# Mutational analysis of a nanobody designed against a TfoX N-terminal domain-containing protein

Target, a TfoX N-terminal domain-containing protein: MAYDNFLADRIRLCLKEKHISFEEKKMMGGLCFMVEDKMCVGVVKDNLMARIDPDIYDKALQKKGCREMDFTGRPMKGFVFVEPEGIDLDQDLNYWIQLCLKYNPKAKSSKKKQP

Starting nanobody (VHH): ELQLVESGGGLVQAGGSLTVSCAASGDISGILIMGWSRQAPGKERELVAEIIGRGLIDYADTVKGRFTISRDNAKNTLYLQMNSLKPEDTAMYYCAALQAIPGNNVAEHWGQGTQVTVSG

Structure prediction before any mutation:
């Protein structure tokens, strides 16, 4: 009952090669990679969970393997799942991780942004 | 805010069946995962079954083939059908959800639990 540890290892290597500091958090059968105290990427079963700029959300959904994270018919823009066929190649995984890293500085944290 | 309420627990004989339910209400937007965990006396809480996104289902090895998780999206209700129950299935059964929340973060939510007791 868990997440794909091989995918998690691929994410660890990618973030380390880019010199990104991160913290791992296990949550309900998944693994979240926290960057600057914000969820950046995650692994749920064999899927990548990606937090991307909401402005590119509709375009991102056109990419192979990318799907809405929709449990109740009320999806949250900017959160997508990417199935294995969309991340089998390291270059495709890198593409998604780079989108997540690009958005991460714009993302808000409950700990960080309280006007 | 998201609220989870379990029901359907009770006493059942070994080999019997029972269904527990979890009603989700309040802010149900952004739910990513829903599932069932259980905690037996003196043991740590363990994940039993979960539905991920639009229907990926995963079970703990100890319940595969005996338990079935399902959902009714019209009622926002999660079910766990438990068949061929054993005394070791005795536990408090908790509904849980992982939700994407305002501020683009994630949070875990837990219900109060419903007791399942299997006498043998």

The site was largely hydrophobic and rich in methionine. Target strands contributed Met27, Val44, Phe79 and Phe81, and loops added Met1, Met28, Met69, Phe71 and Met76. Its charged residues included Lys45, Arg51, Glu68 and Asp70. All three nanobody CDRs took part in the starting interface, as did framework Arg71.

All structures and binding effects were computed, and none was measured. Mutations were made in the nanobody, each time on the best design so far, termed the working design. Numbering is sequential along each chain and follows no antibody scheme.

## 1. I52S

Under I52S, interaction with the target was predicted to be disfavoured. In CDR2, Ile52 had rested against target Val44, Lys45 and Phe81, whereas serine reached only Phe81. Nanobody Arg54 shifted and gained a salt bridge to target Glu83, which apparently did not offset the lost hydrophobic contact. Ile52 was retained.

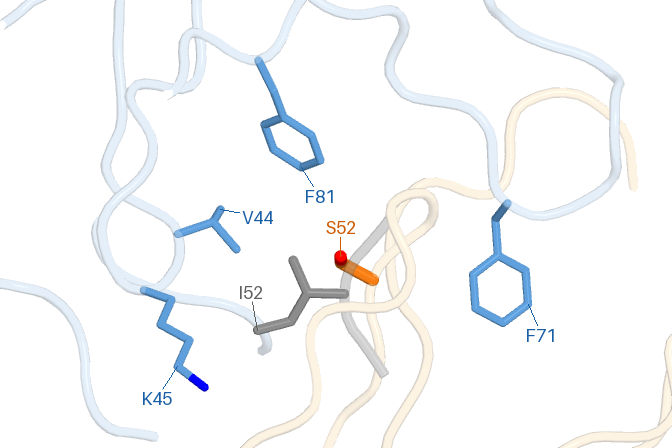
I52S is shown with the old side chain in gray, the new one in orange, and target Val44, Lys45, Phe71 and Phe81 in blue. These views use one predicted model apiece and draw its polar contacts as dashes; the text goes by what most predictions agree on, which may be fewer bonds.

## 2. A97V

The candidate bearing A97V was predicted to bind about as well as the working design. Alanine and valine at this CDR3 position both merely grazed target Met28, so the added bulk found no partner. The mutation was not kept.

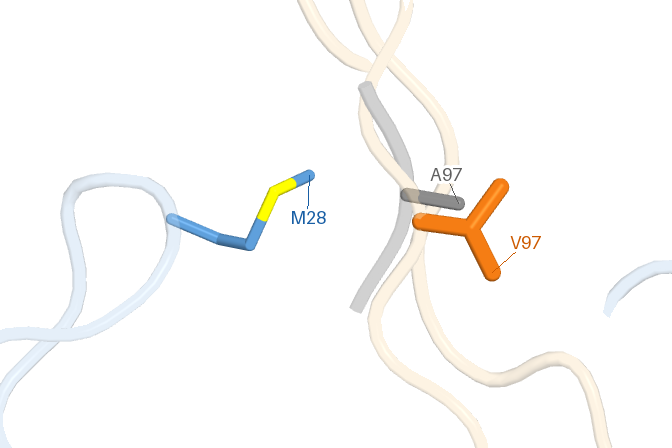
A97V is shown beside target Met28.

## 3. A100I

With A100I, recognition of the target was expected to deteriorate. Ala100 in CDR3 had fitted against target Met76 and Phe79, and the candidate could not be placed reliably on the target. A larger, branched side chain may have lacked room, although no dependable contacts were available to confirm this. Ala100 stayed.

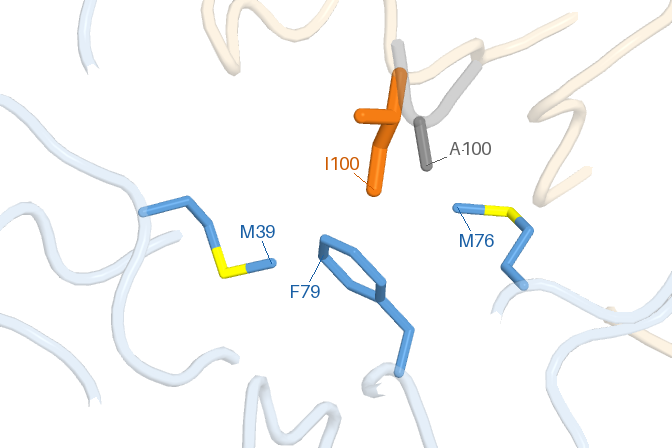
A100I is shown with target Met39, Met76 and Phe79.

## 4. I28V

The I28V mutation was computed to be neutral for binding. Both side chains lay at the margin of the CDR1 contact surface, brushing target Thr72 and Arg74. A salt bridge appeared between nanobody Arg54 and target Asp70 without evident benefit, and the working design was unchanged.

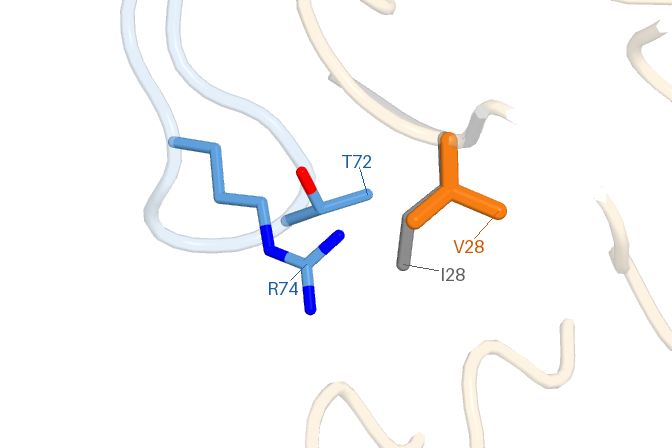
I28V is shown near target Thr72 and Arg74.

## 5. I57W

The I57W candidate was predicted to keep roughly the affinity of the working design. Ile57 in CDR2 had scarcely reached target Lys45. Trp57 formed a backbone hydrogen bond to that lysine, but its large ring found no surface to cover. It was not adopted.

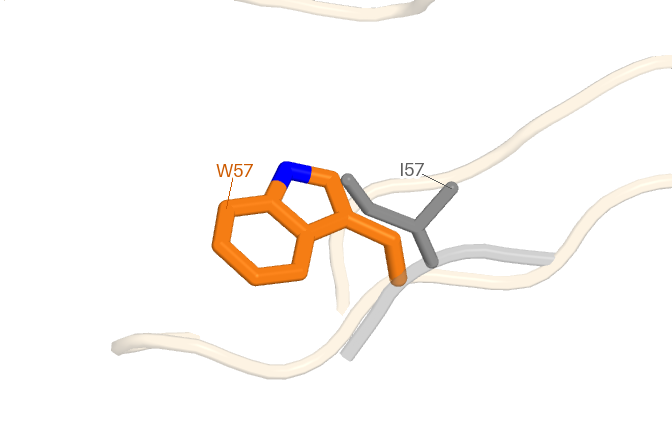
I57W is shown with no target residue close enough to be drawn.

## 6. E50L

Under E50L, the modelled interaction was favoured. Glu50 in CDR2 had made only glancing contact with target Met28 and Gly29, whereas leucine settled against target Met1 and Met28. A nonpolar side chain probably suited these methionines better than a carboxylate, which is costly to remove from water. Nanobody Arg54 also gained a salt bridge to target Asp70, though this had brought no benefit in candidate 4. The E50L candidate became the working design.

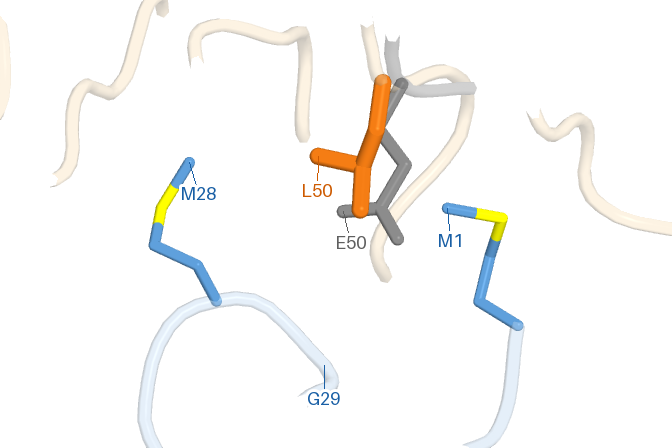
E50L is shown with target Met1, Met28 and Gly29.

## 7. L50I

The nanobody bearing L50I was expected to hold the target about as well as the working design. Isoleucine kept the contact with target Met1 but lost that with Met28, and nanobody Asn105 lost a hydrogen bond to the backbone of target Asp37. Nonpolar character thus seemed to matter more here than exact shape. Leu50 was retained.

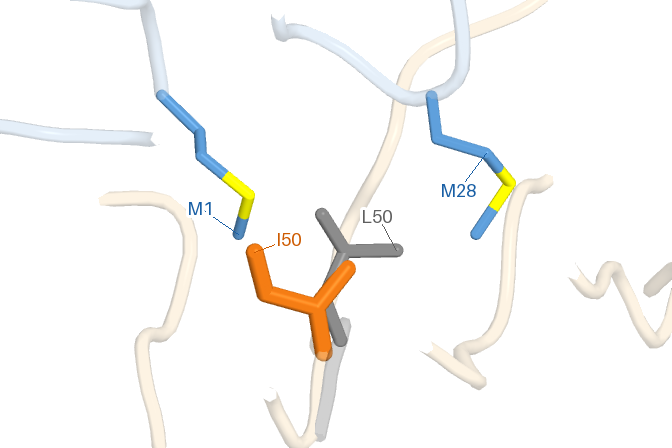
L50I is shown with target Met1 and Met28.

## 8. M34L+I52L+Y59V

With M34L+I52L+Y59V, predicted recognition deteriorated. Leu34 in CDR1 preserved the contact with target Phe71. In CDR2, Leu52 still met target Val44 and Phe81 but no longer Lys45, and Val59 gave up a faint contact with target Met1. Nanobody Arg54 lost its salt bridge and backbone hydrogen bond to target Asp70 and approached the like-charged target Arg67. This rearrangement may have been costly, but no single mutation could be blamed. All three were discarded.

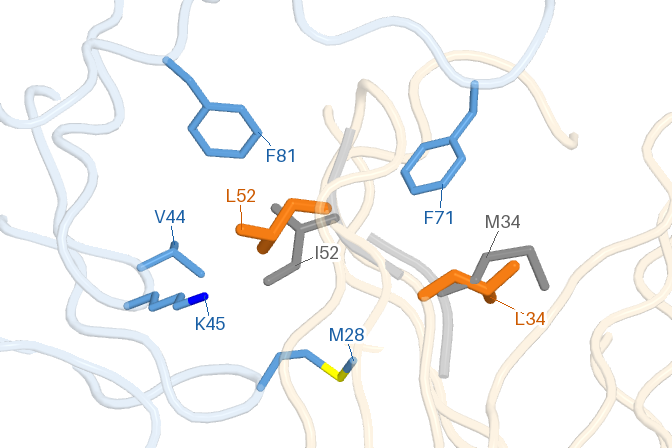
M34L and I52L are shown with target Met28, Val44, Lys45, Phe71 and Phe81.

## 9. L50E+V106I+E108L

The L50E+V106I+E108L combination was neutral for predicted binding. The restored Glu50 touched target Met1 but lost Met28. In CDR3, residue 106 moved from target Met27 to Met39 and Phe79, while Leu108 stayed against target Met28 without glutamate's hydrogen bond to that backbone or its contact with Met27. CDR1 gained hydrogen bonds to target Thr72 and Arg74. These changes may together have compensated for losing Leu50. The candidate was not kept.

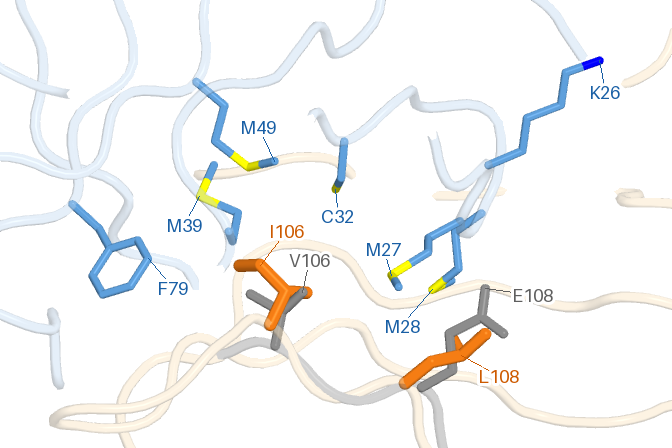
V106I and E108L are shown with target residues including Met27, Met28, Met39 and Phe79.

## 10. A96V

The A96V candidate retained about the same computed affinity. Valine, like alanine, lay against target Met28 at the base of CDR3. Nanobody Asn104 gained contacts with target Lys38 and Met39, while nanobody Arg54 lost its polar bonds to target Asp70, possibly an even exchange. Ala96 stayed.

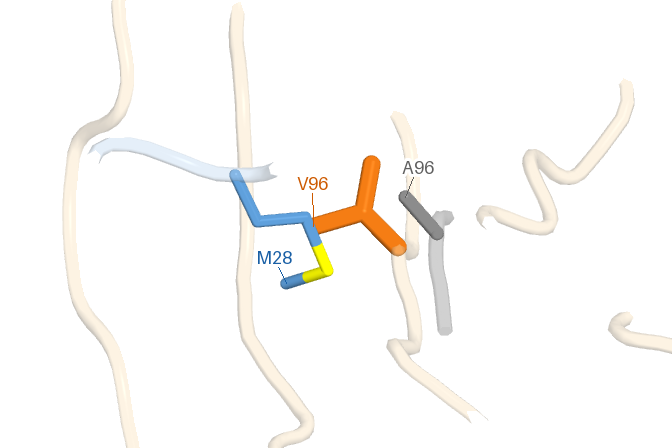
A96V is shown beside target Met28.

## 11. I28T

Under I28T, the interaction was predicted to be essentially unaffected. Threonine replaced a marginal contact with target Thr72 by a hydrogen bond to target Arg74. At an interface edge such bonds compete with water, which may explain the lack of gain. The mutation was not carried forward.

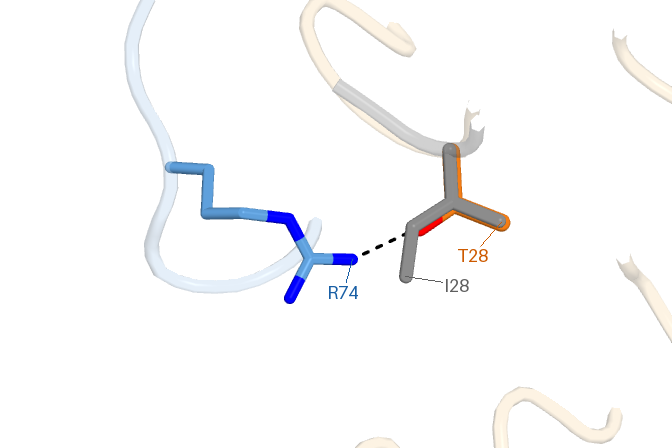
I28T is shown beside target Arg74.

## 12. L56Y+L98W+E108F

The candidate bearing L56Y+L98W+E108F was predicted to bind worse than the working design. In CDR2, Tyr56 lost leucine's contact with target Lys45 and only skimmed Asp46 and Asn47. In CDR3, Leu98 had covered target Met27 and Met28, and tryptophan extended to Gly30, Cys32, Val44 and Met49. The hydrogen bond to the target Met28 backbone passed from residue 108 to Trp98. However, nanobody Ile31, Ile33 and Val106 all lost contacts, suggesting that the combined bulk displaced neighbours. The set was rejected.

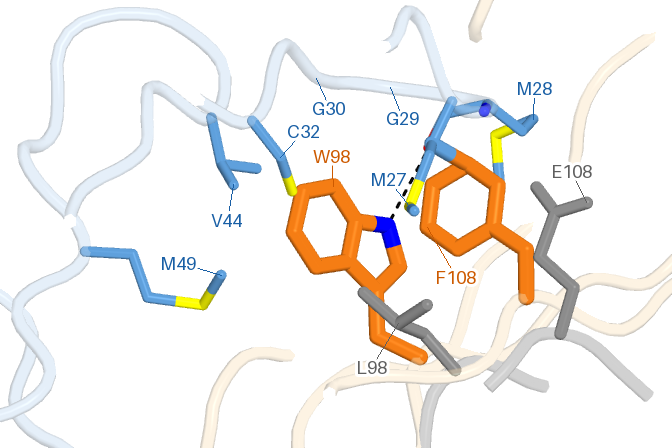
L98W and E108F are shown with target residues including Met27, Met28, Val44 and Met49.

## 13. L32F

With L32F, recognition of the target was predicted to improve. Leu32 in CDR1 had engaged only target Met69, whereas phenylalanine also reached Met27, Met49 and Met76. Flexible, sulfur-containing side chains mould well around aromatic rings, which probably explained the gain. Nanobody Ala100 lost contact with target Met76, and nanobody Asn104 formed new interactions with target Lys38, Arg51 and Lys108. L32F joined E50L in the working design.

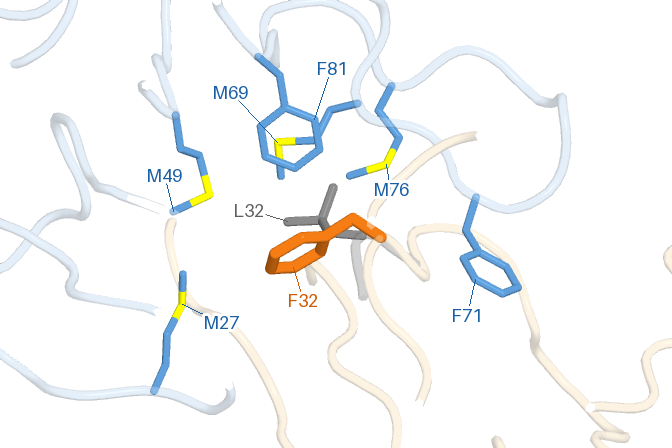
L32F is shown with target residues including Met27, Met49, Met69 and Met76.

## 14. G103H

The G103H mutation was modelled as neutral for binding. Gly103 in CDR3 had lain loosely beside target residues 108 to 110. Histidine leaned on target Lys108 and made backbone hydrogen bonds with it and with Arg51. Neighbouring nanobody Asn104, however, lost close packing with target Lys38 and Arg51, so contacts seemed mainly redistributed. Gly103 was retained.

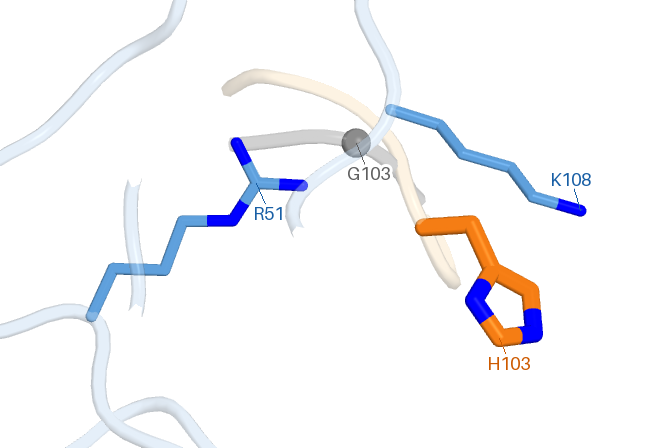
G103H is shown with target Arg51 and Lys108, with the old binder superimposed on the new pose.

## 15. N104L

The N104L candidate was expected to roughly match the affinity of the working design. Asn104 in CDR3 had touched target Lys38 and Ala107 and hydrogen-bonded to Arg51 and Lys108. Leucine made only a backbone hydrogen bond to target Arg51, but nanobody Asn105 engaged target Asp37, Lys38 and Met39, perhaps making up the difference. The mutation was not kept.

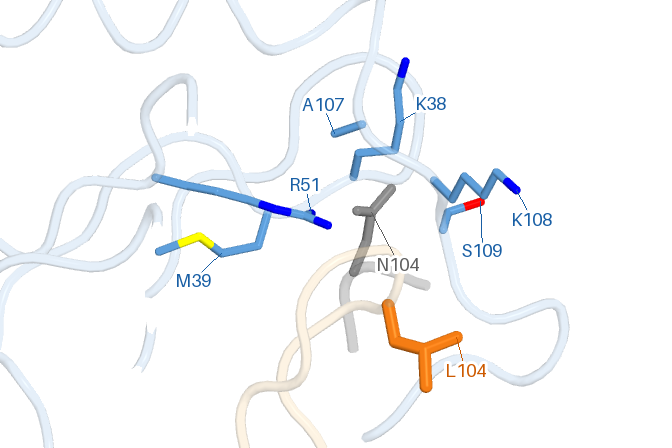
N104L is shown with target residues including Lys38, Arg51, Ala107 and Lys108.

## 16. F32N+L50E+G53A

Under F32N+L50E+G53A, the predicted interaction was strongly disfavoured. No reliable bound arrangement emerged. Polar residues had replaced Phe32 and Leu50, both previously seated against target methionines, and Ala53 added a methyl group to CDR2 near target Met69, Asp70 and Phe71. Lost hydrophobic contact and crowding were both plausible causes but could not be separated. The candidate was discarded.

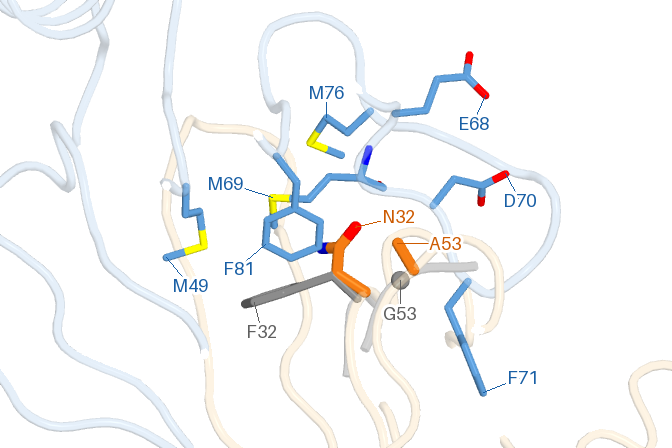
F32N and G53A are shown with target residues including Met49, Met69, Asp70, Phe71 and Met76.

## 17. R54L

The nanobody bearing R54L was predicted to bind far worse than the working design. Arg54 in CDR2 had formed salt bridges with target Glu68 and Asp70. Leucine could not pair with either and lay against target Phe71 instead, while nanobody Phe32 lost contact with target Met76. The large penalty suggested that this acidic loop called for a positive partner. Arg54 stayed.

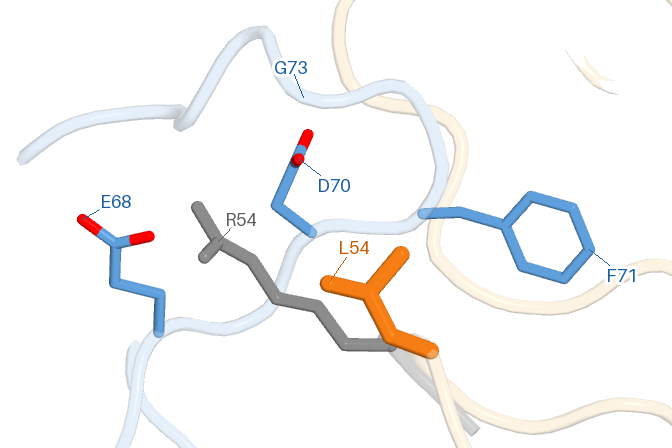
R54L is shown with target Glu68, Asp70, Phe71 and Gly73.

## 18. P102M+N105A+E108D

With P102M+N105A+E108D, modelled recognition improved. In CDR3, Pro102 and Asn105 had only grazed target Ser110, and Glu108 had hydrogen-bonded to the backbone of target Met28. None of their replacements made a lasting target contact. Framework Asn73 gained a hydrogen bond to the backbone of target Phe71, while nanobody Asn104 lost one to target Lys108. The contacts did not explain the gain, and no mutation could be credited individually. All three were adopted.

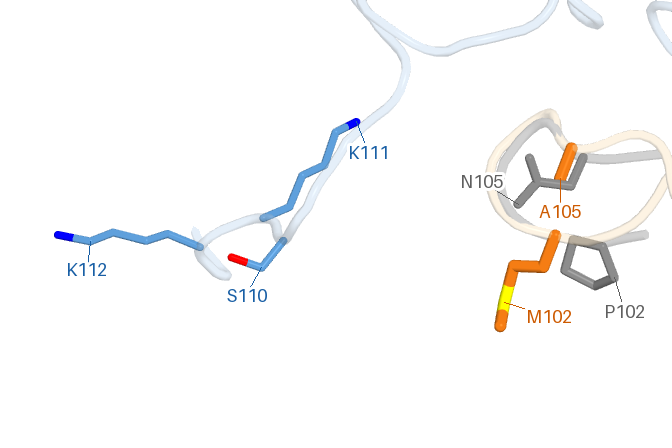
P102M and N105A are shown with target Ser110, Lys111 and Lys112.

## Final design and interface preferences

The best design carried L32F+E50L+P102M+N105A+E108D. It was predicted to bind far better than the starting nanobody, and its interface was modelled with confidence.

Final nanobody: ELQLVESGGGLVQAGGSLTVSCAASGDISGIFIMGWSRQAPGKERELVALIIGRGLIDYADTVKGRFTISRDNAKNTLYLQMNSLKPEDTAMYYCAALQAIMGNAVADHWGQGTQVTVSG

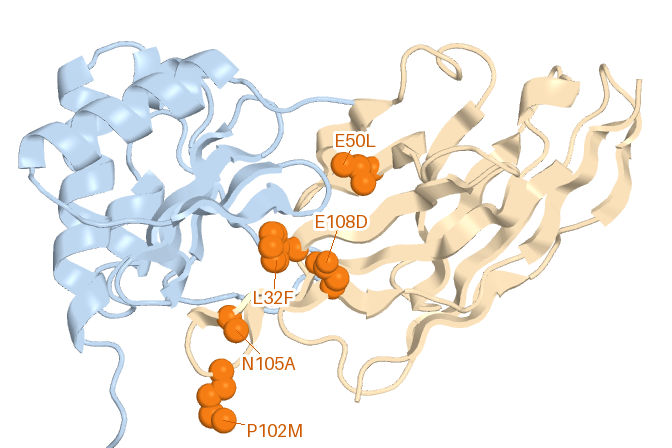
The final complex is shown with the target in pale blue, the nanobody in pale orange, and side chains that differ from the start as orange spheres.

The predictions favoured hydrophobic coverage of the target's methionines together with a positive charge at its acidic loop. Single mutations gave the clearest evidence. They supported an aromatic ring at nanobody position 32, against target Met49, Met69 and Met76, and leucine or isoleucine at 50, near target Met1. They also supported isoleucine at 52 over target Val44 and Phe81, a small residue at 100 beside target Phe79, and arginine at 54 to pair with target Glu68 and Asp70.

In the final model, nanobody Ile31, Met34, Ile51 and Arg71 surrounded target Phe71, while nanobody Ile33, Leu47, Ala96, Leu98 and Val106 covered the patch formed by target Met27 and Met28. Nanobody Asp58 paired with target Lys45. Extra hydrogen bonds from nanobody positions 28, 57 and 103 brought no clear predicted gain, and Met102, Ala105 and Asp108 were supported only as a set.

The predictions argued against removing the positive charge at nanobody position 54, shrinking 52 to serine, or enlarging 100 to isoleucine. With less certainty about the individual causes, they also argued against combining polar residues at 32 and 50 with alanine at 53, and against placing bulky aromatics at 56, 98 and 108 together.